Designing a minibinder against an Actinoplanes PASTA domain-containing protein

A methionine at the very start of the target chain lies beside a patch of valines, forming a greasy surface with acidic residues around it. This site belongs to a PASTA domain-containing protein from Actinoplanes, and the sequence used may be just one domain of it.

The target sequence is: MEVADAAGQQAGTVTAVQMPGTQVRPDVAAGIAEELMATGYVRIDGTGWLSNDTYAGGDQIDEVTEGEPGSVALRVTRDELFRSAS

The starting minibinder, 71 residues long, is: SIRMTRMKIRMKQRRLNRLRRQLRAGRRAVRREGTEAARREARRLGNAVTVTEIQIPRLHGRLKHEIAAAQ

The two are predicted to dock like this:
């Protein structure tokens, strides 16, 4: 499932989805991690082989298009996503 | 509206529960039968689960915005 940012740039591919209230902690700074766990989030595998994973919270998602495989549009640019700490 | 978005979230949660049950059954069918038709159906169900899973956080984000805008 491909992800495009608000500028139409490719942000990557969805690799995980977590519901609001999840106990699955994203690999980001602690304050950000707790917020994402509370709101739910998607993990995005980056567009380049050296790119770290990024995370988008529910407020950063604009549209989700159903299909095989479907697509996600962000309301922010890919630079505004939360980067993985590792 | 706030009421409409809350209803959409509840409907998506119910759909997700149904799709997850269907996916578990589809995965059992793959193990039992091992056919390409069974694998295709399991992939179709998995894709539907993923789309539905993403829609729920988006709807919660929309709800948060609607609540803030009403205050």
């Amino acid at each position: 499932m491909e992800v495009a940012d608000a500028a139409g740039q490719q942000a990557g591919t969805v690799t995980a989805v977590q519901m609001p209230g999840t106990q699955v902690r994203p690999d980001v700074a602690a304050g950000i991690a707790e917020e994402l766990m509370a709101t739910g989030y998607v993990r995005i595998d980056g567009t380049g082989w050296l790119s770290n994973d990024t995370y988008a919270g529910g407020d950063q998602i604009d549209e989700v298009t159903e299909g095989e495989p479907g697509s996600v549009a962000l309301r922010v640019t890919r630079d505004e996503l939360f980067r993985s700490a590792s | 509206s706030i009421r409409m978005t809350r209803m959409k979230i509840r409907m998506k949660q119910r759909r997700l529960n149904r799709l997850r049950r269907q996916l578990r059954a589809g995965r059992r069918a793959v193990r039992r039968e091992g056919t390409e038709a069974a694998r295709r159906e399991a992939r179709r169900l998995g894709n539907a689960v993923t789309v539905t899973e993403i829609q729920i956080p988006r709807l919660h984000g929309r709800l948060k915005h609607e609540i803030a805008a009403a205050q």

The binder meets the site mainly through its second helix. Every swap is made in the binder, on the running best, which begins as the starting design. All structures here are predicted, and the verdicts on binding are computed from them rather than measured.

What does Gln55Phe do? The variant comes out far behind in the prediction. Binder Gln55 rests against target Val64, which might seem a natural partner for phenylalanine, yet the model cannot place the variant reliably. A hydrophobic neighbor does not guarantee that an aromatic ring will suit.

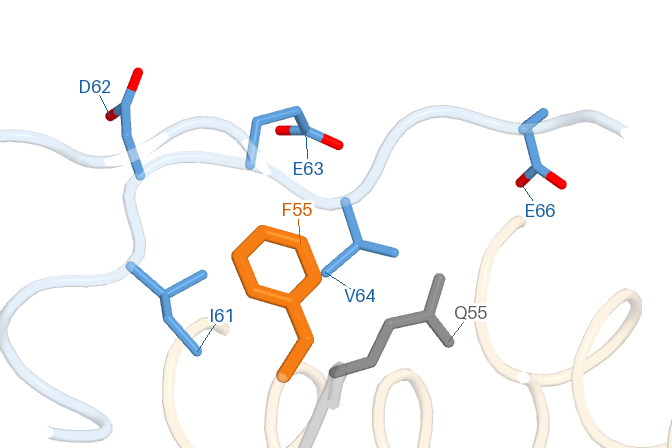
Gln55Phe is shown near target Glu63, Val64 and Glu66, with the old side chain gray, the new one orange and target residues blue. In every panel, a dashed line is a polar contact in that particular model; the text goes by what most predictions agree on, which may be fewer bonds.

How do Arg15Lys and Ile54Met fare together? The calculation strongly disfavors them. Binder Arg15 only grazes target Glu66, whereas Ile54 nestles among target Met1, Val14, Val17, Val42, Val64 and Val72. No dependable complex emerges. Flexible methionine may fill that patch less well than branched isoleucine, though the swaps are not separated.

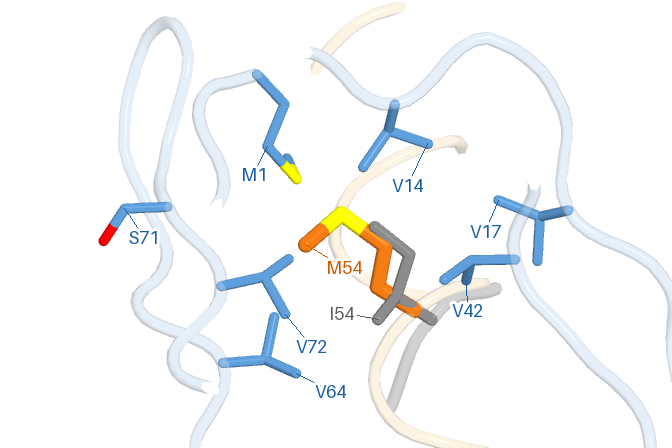
Ile54Met is laid onto the earlier design's pose among target Val14, Val17, Val42 and Val64.

What about Glu53Gln with Pro57Asp? This variant is far less likely to bind, by the model. Binder Glu53 lies against target Val17 and Pro57 against target Gly40, and their replacements have no trustworthy placement. An aspartate may be unwelcome on an already acidic surface, but either swap could be responsible.

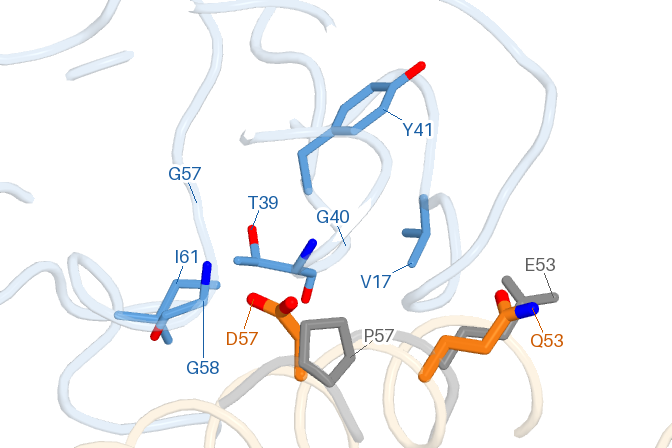
Pro57Asp and Glu53Gln are overlaid on the earlier pose near target Val17, Gly40 and Tyr41.

And if Glu53Gln is paired with Gly61Arg? Predicted affinity is much lower. Binder Gln53 keeps target Val17 and adds Met19. Where Gly61 hardly reached the surface, Arg61 forms salt bridges with target Glu35 and Asp59. Meanwhile binder Ile54 loses target Met1 and Val72, so the attractive new charge pairs may come at the expense of central packing.

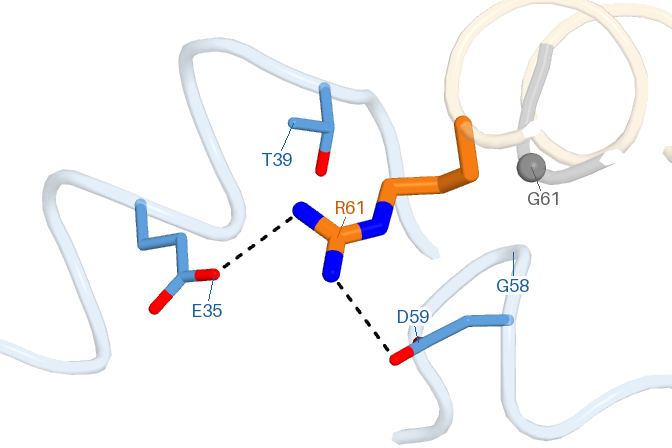
Gly61Arg is shown with target Glu35, Thr39, Gly58 and Asp59.

Where do Pro57Tyr and Lys64His leave the design? It falls far behind in the prediction. Binder Pro57 had touched target Gly40, and Lys64 had a salt bridge with target Asp59, but the variant finds no convincing position. Tyrosine is much bulkier than proline and histidine is mostly uncharged, and either difference might matter.

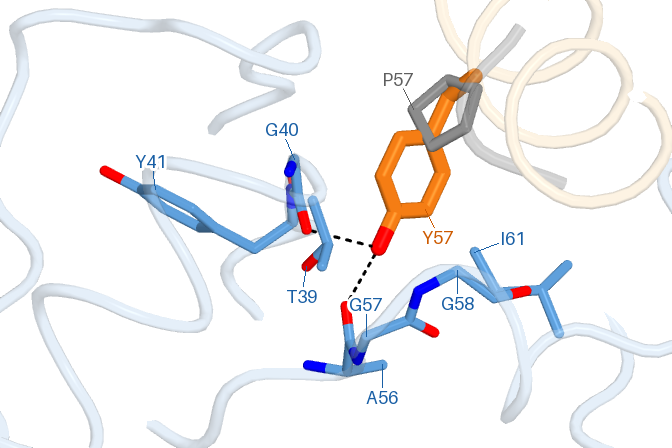
Pro57Tyr appears beside target Thr39, Gly40 and Tyr41.

What follows from Arg58Leu? Predicted affinity is much higher, and this variant becomes the running best. Binder Arg58 had a salt bridge with target Glu63 and a hydrogen bond to the backbone of target Asp62. Leucine gives up both while staying against target Ile61 and Glu63. Elsewhere, binder Val51, Glu53 and Ile56 gain target Val64, Met19 and Pro20 respectively, although binder Leu16 leaves Met19. Exposed polar bonds must compete with water, and a nonpolar side chain may simply let the helix seat better.

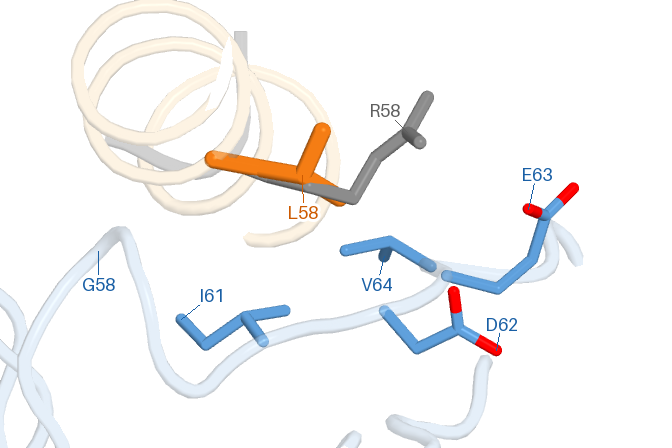
Arg58Leu is shown against target Ile61, Asp62 and Glu63.

With Leu58 carried forward, how do Leu58Tyr and Gly61Tyr compare? They are computed to be highly unfavorable. Binder Leu58 had leaned on target Ile61 and Glu63, with Gly61 just brushing target Gly58 and Asp59. The model offers no reliable arrangement for the variant, perhaps because two large rings crowd the same face of the helix.

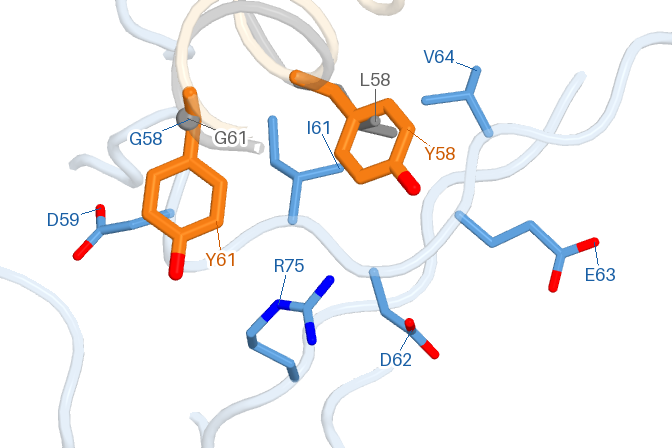
Leu58Tyr and Gly61Tyr are drawn with target Gly58, Asp59, Ile61 and Glu63.

What happens with Thr50Leu and Glu53Phe? The pair is heavily disfavored by the calculation. Binder Thr50 had met target Met1, and Glu53 target Val17 and Met19. Greasier side chains look reasonable beside such partners, but the variant cannot be placed with confidence, and the old contacts do not explain why.

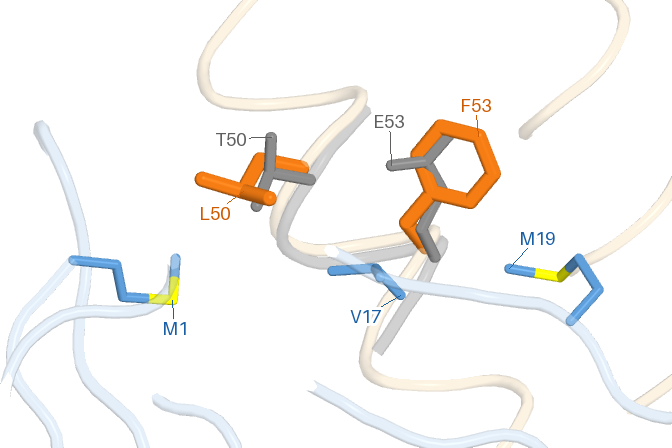
Glu53Phe and Thr50Leu appear near target Met1, Val17 and Met19.

How does Gln55Phe behave now that the binder has Leu58? It again trails by a wide margin in the prediction. This time a complex is modelled, with the ring against target Val64 just as glutamine was, while binder Pro57 loses target Met19. The ring gains no new partner and may nudge the helix.

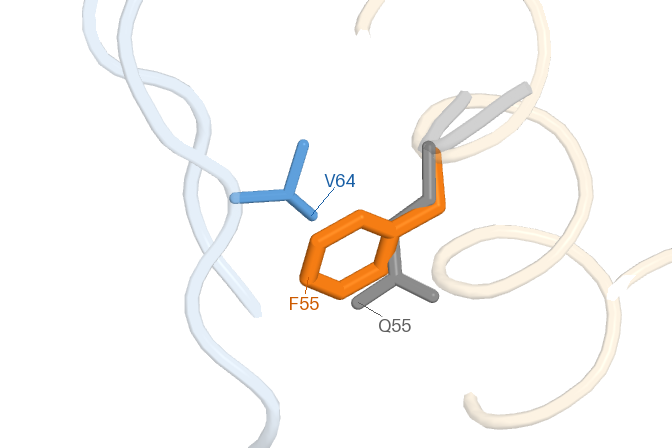
Gln55Phe is shown next to target Val64.

What comes of Arg44Pro with Ile54Arg? Binding is much less likely, by the model. Binder Arg44 had only skimmed target Glu68, while Ile54 filled the valine patch, and the variant has no credible docking position. Proline can disrupt a helix, and burying a charge among valines is costly, so both swaps are suspects.

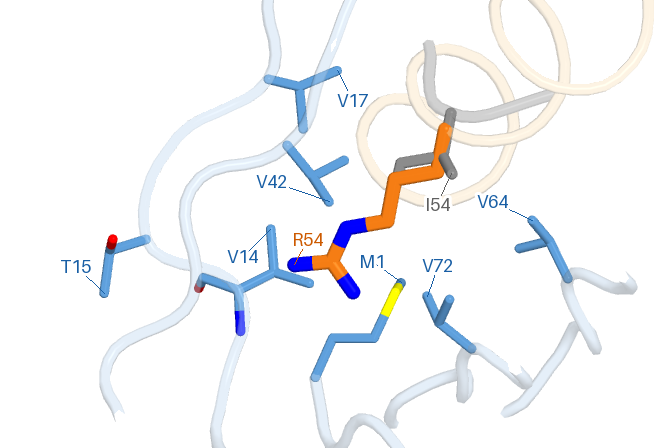
Ile54Arg is laid onto the earlier pose amid target Val14, Val17, Val42 and Val72.

What is the effect of Pro57Met? Predicted affinity is about the same, and the running best keeps proline. Methionine retains target Pro20 and Gly40 and exchanges target Met19 for Tyr41 and Gly58. Binder Asn47 gains target Pro69, but Ile54 loses target Met1 and Val14, and Arg15 its salt bridge to target Glu66. The gains and losses may cancel.

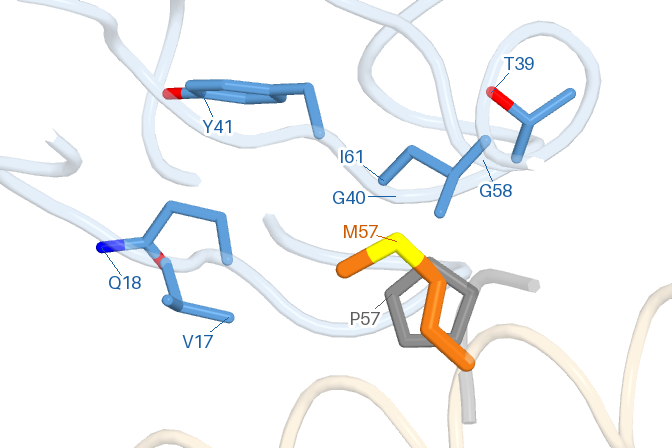
Pro57Met is drawn with target Gly40, Tyr41 and Gly58.

How does the model treat Val51Ser with Gly61Asn? It puts the variant far behind. Binder Ser51 stays against target Glu66 but lacks valine's contact with target Val64, and Asn61 settles on target Gly58 and Asp59. Binder Gln55 gains a hydrogen bond to target Glu66, while Ile54 and Ile56 lose target Met1 and Pro20 respectively. The new polar contacts apparently do not repay the lost hydrophobic ones.

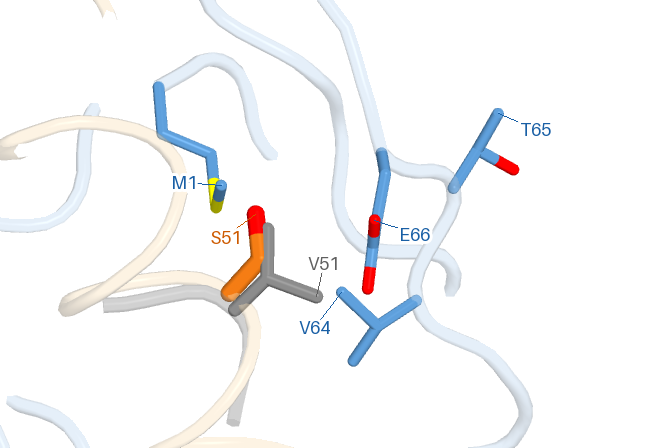
Val51Ser is shown near target Met1, Val64 and Glu66.

What if Leu58Tyr comes with His60Gln? The prediction is roughly level, so neither swap is kept. Binder Tyr58 holds target Ile61 and touches Asp62 in place of Glu63, while Gln60 adds target Thr39 to histidine's contact with Pro20. Tyrosine can evidently be accommodated here, which casts suspicion on Gly61Tyr in the earlier pairing.

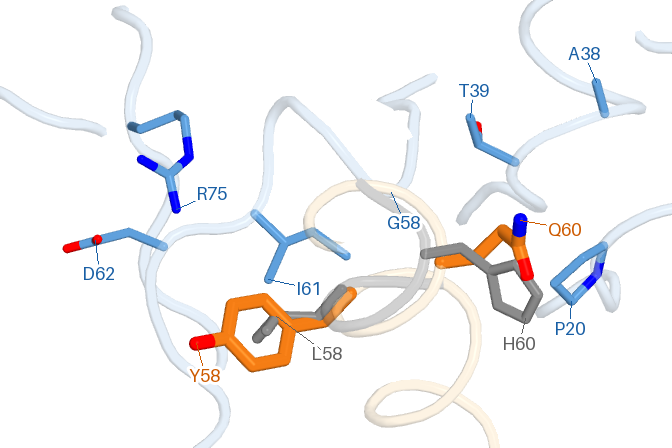
Leu58Tyr and His60Gln appear with target Pro20, Thr39, Ile61 and Asp62.

What does Ile54Asp do on its own? It is computed to be very unfavorable. Binder Ile54 had been surrounded by target Met1 and the valines, and with aspartate there the model settles on no firm complex. A short, charged side chain would probably leave the patch underfilled and shed its water with no polar partner in return.

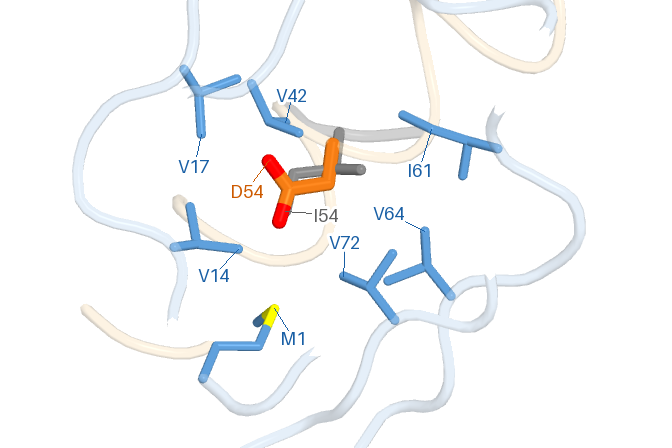
Ile54Asp is laid onto the earlier pose among target Val14, Val17, Val42, Val64 and Val72.

How do Val51Arg and His60Gln fare? They come out ahead in the prediction, and both join Leu58 in the running best. Binder Arg51 keeps valine's contacts with target Val64 and Glu66 and reaches target Met1. It also forms salt bridges with target Glu66 and Glu68 and hydrogen bonds to the backbone of target Gly67 and Pro69. Binder Gln60 again adds target Thr39, and Asn47 bonds to target Glu68, though Arg15 loses target Glu66 and Ile54 loses target Met1. Arginine's long stem and positive tip plausibly suit this acidic loop, but its share of the gain is not isolated.

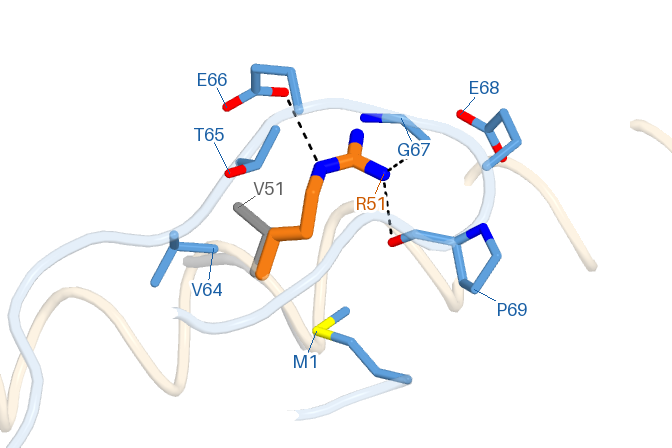
Val51Arg is shown beside target Val64, Glu66, Gly67, Glu68 and Pro69.

What do Glu53Arg and Ile56Leu bring? The calculation disfavors them sharply. Binder Glu53 and Ile56 had together covered target Val17, Met19 and Pro20, and the variant's placement is too uncertain to read. Either the reversed charge or the altered branching could upset that fit.

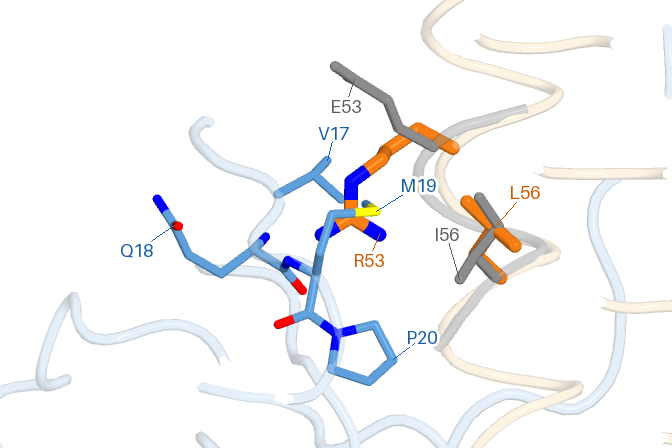
Glu53Arg and Ile56Leu are overlaid on the earlier pose by target Val17, Met19 and Pro20.

Where do Arg51Leu and Gln60Ile lead? Predicted affinity drops a long way. Binder Ile60 touches the same target residues as glutamine, and Leu51 still lies against target Met1, Val64 and Glu66. Gone are arginine's salt bridges and backbone hydrogen bonds, while binder Asn47 shifts its bond from target Glu68 to Gly67. This suggests that the polar network matters, although Ile60 may share the blame.

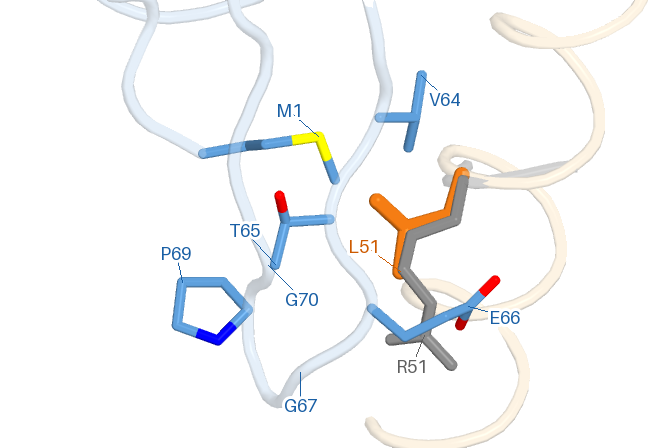
Arg51Leu is shown near target Met1, Val64, Glu66, Gly67 and Pro69.

What about Asn47Val with Pro57Leu? The combination is far less likely to bind, by the model. Binder Leu57 adds target Pro20 and Tyr41 to proline's contacts, but Val47 cannot make asparagine's hydrogen bond to target Glu68. Binder Arg51 also loses its bonds to target Glu68 and Pro69, and Ile56 leaves target Pro20. A looser hold on the acidic loop may outweigh the extra packing, though either swap could cause it.

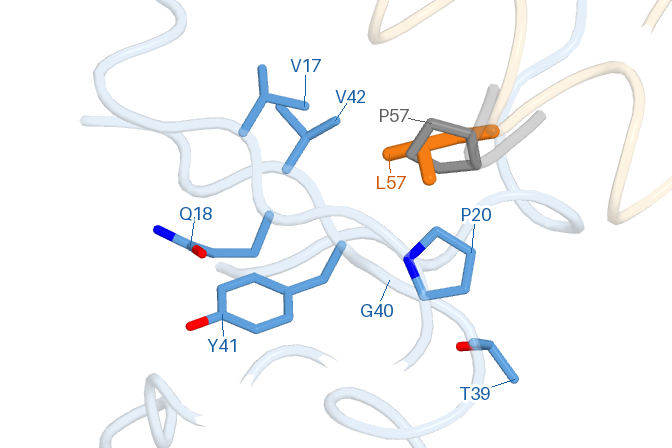
Pro57Leu is drawn with target Pro20, Gly40 and Tyr41.

How does Thr50Leu fare alone? It draws about even in the prediction, and the running best keeps threonine. Binder Leu50 touches target Met1 just as Thr50 does. That tolerance points to Glu53Phe as the likelier culprit in their earlier pairing, although the design has changed since.

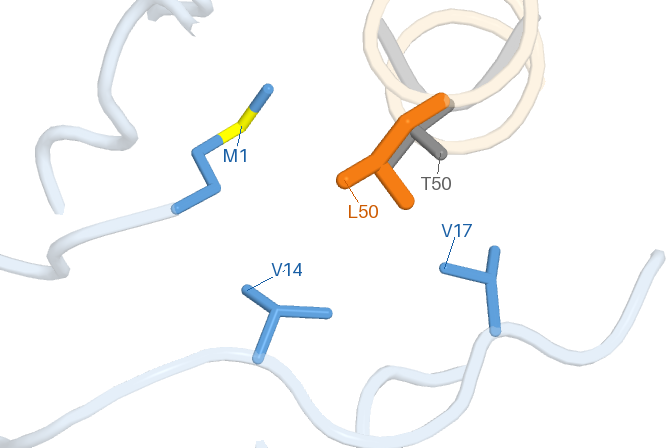
Thr50Leu appears beside target Met1, Val14 and Val17.

The best design overall carries Val51Arg, Arg58Leu and His60Gln. It comes out far ahead of the start in the prediction, with a confidently modelled interface.

Its sequence is: SIRMTRMKIRMKQRRLNRLRRQLRAGRRAVRREGTEAARREARRLGNAVTRTEIQIPLLQGRLKHEIAAAQ

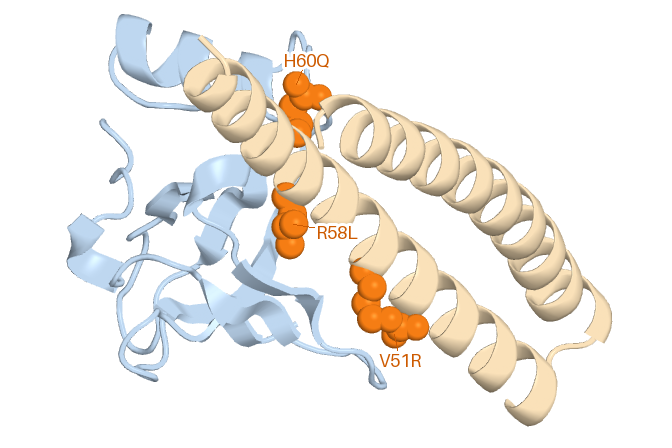
The whole final complex is shown with the target pale blue, the binder pale orange and the side chains changed by Val51Arg, Arg58Leu and His60Gln as orange spheres.

What, then, does this target want from a binder? The predictions favor a helix that sets Ile54 into the target's valine patch, with binder Leu58 against target Ile61 and binder Glu53, Ile56 and Pro57 around target Met19. Leucine in place of arginine at binder position 58 is the one gain traced to a single swap. At the acidic loop, they favor a long, positive side chain, with binder Arg51 reaching target Glu66 and Glu68 and binder Asn47 adding a hydrogen bond. Binder Gln60 fits beside target Pro20 and Thr39, though its own contribution is unknown. Leucine at binder position 50 and methionine at 57 are tolerated without predicted gain.

The calculations argue against a charge at binder position 54 and phenylalanine at 55. On the weaker evidence of paired swaps, they also discourage replacing binder Glu53 or enlarging binder Gly61. New contacts at the rim are best judged by what happens to the rest of the modelled interface.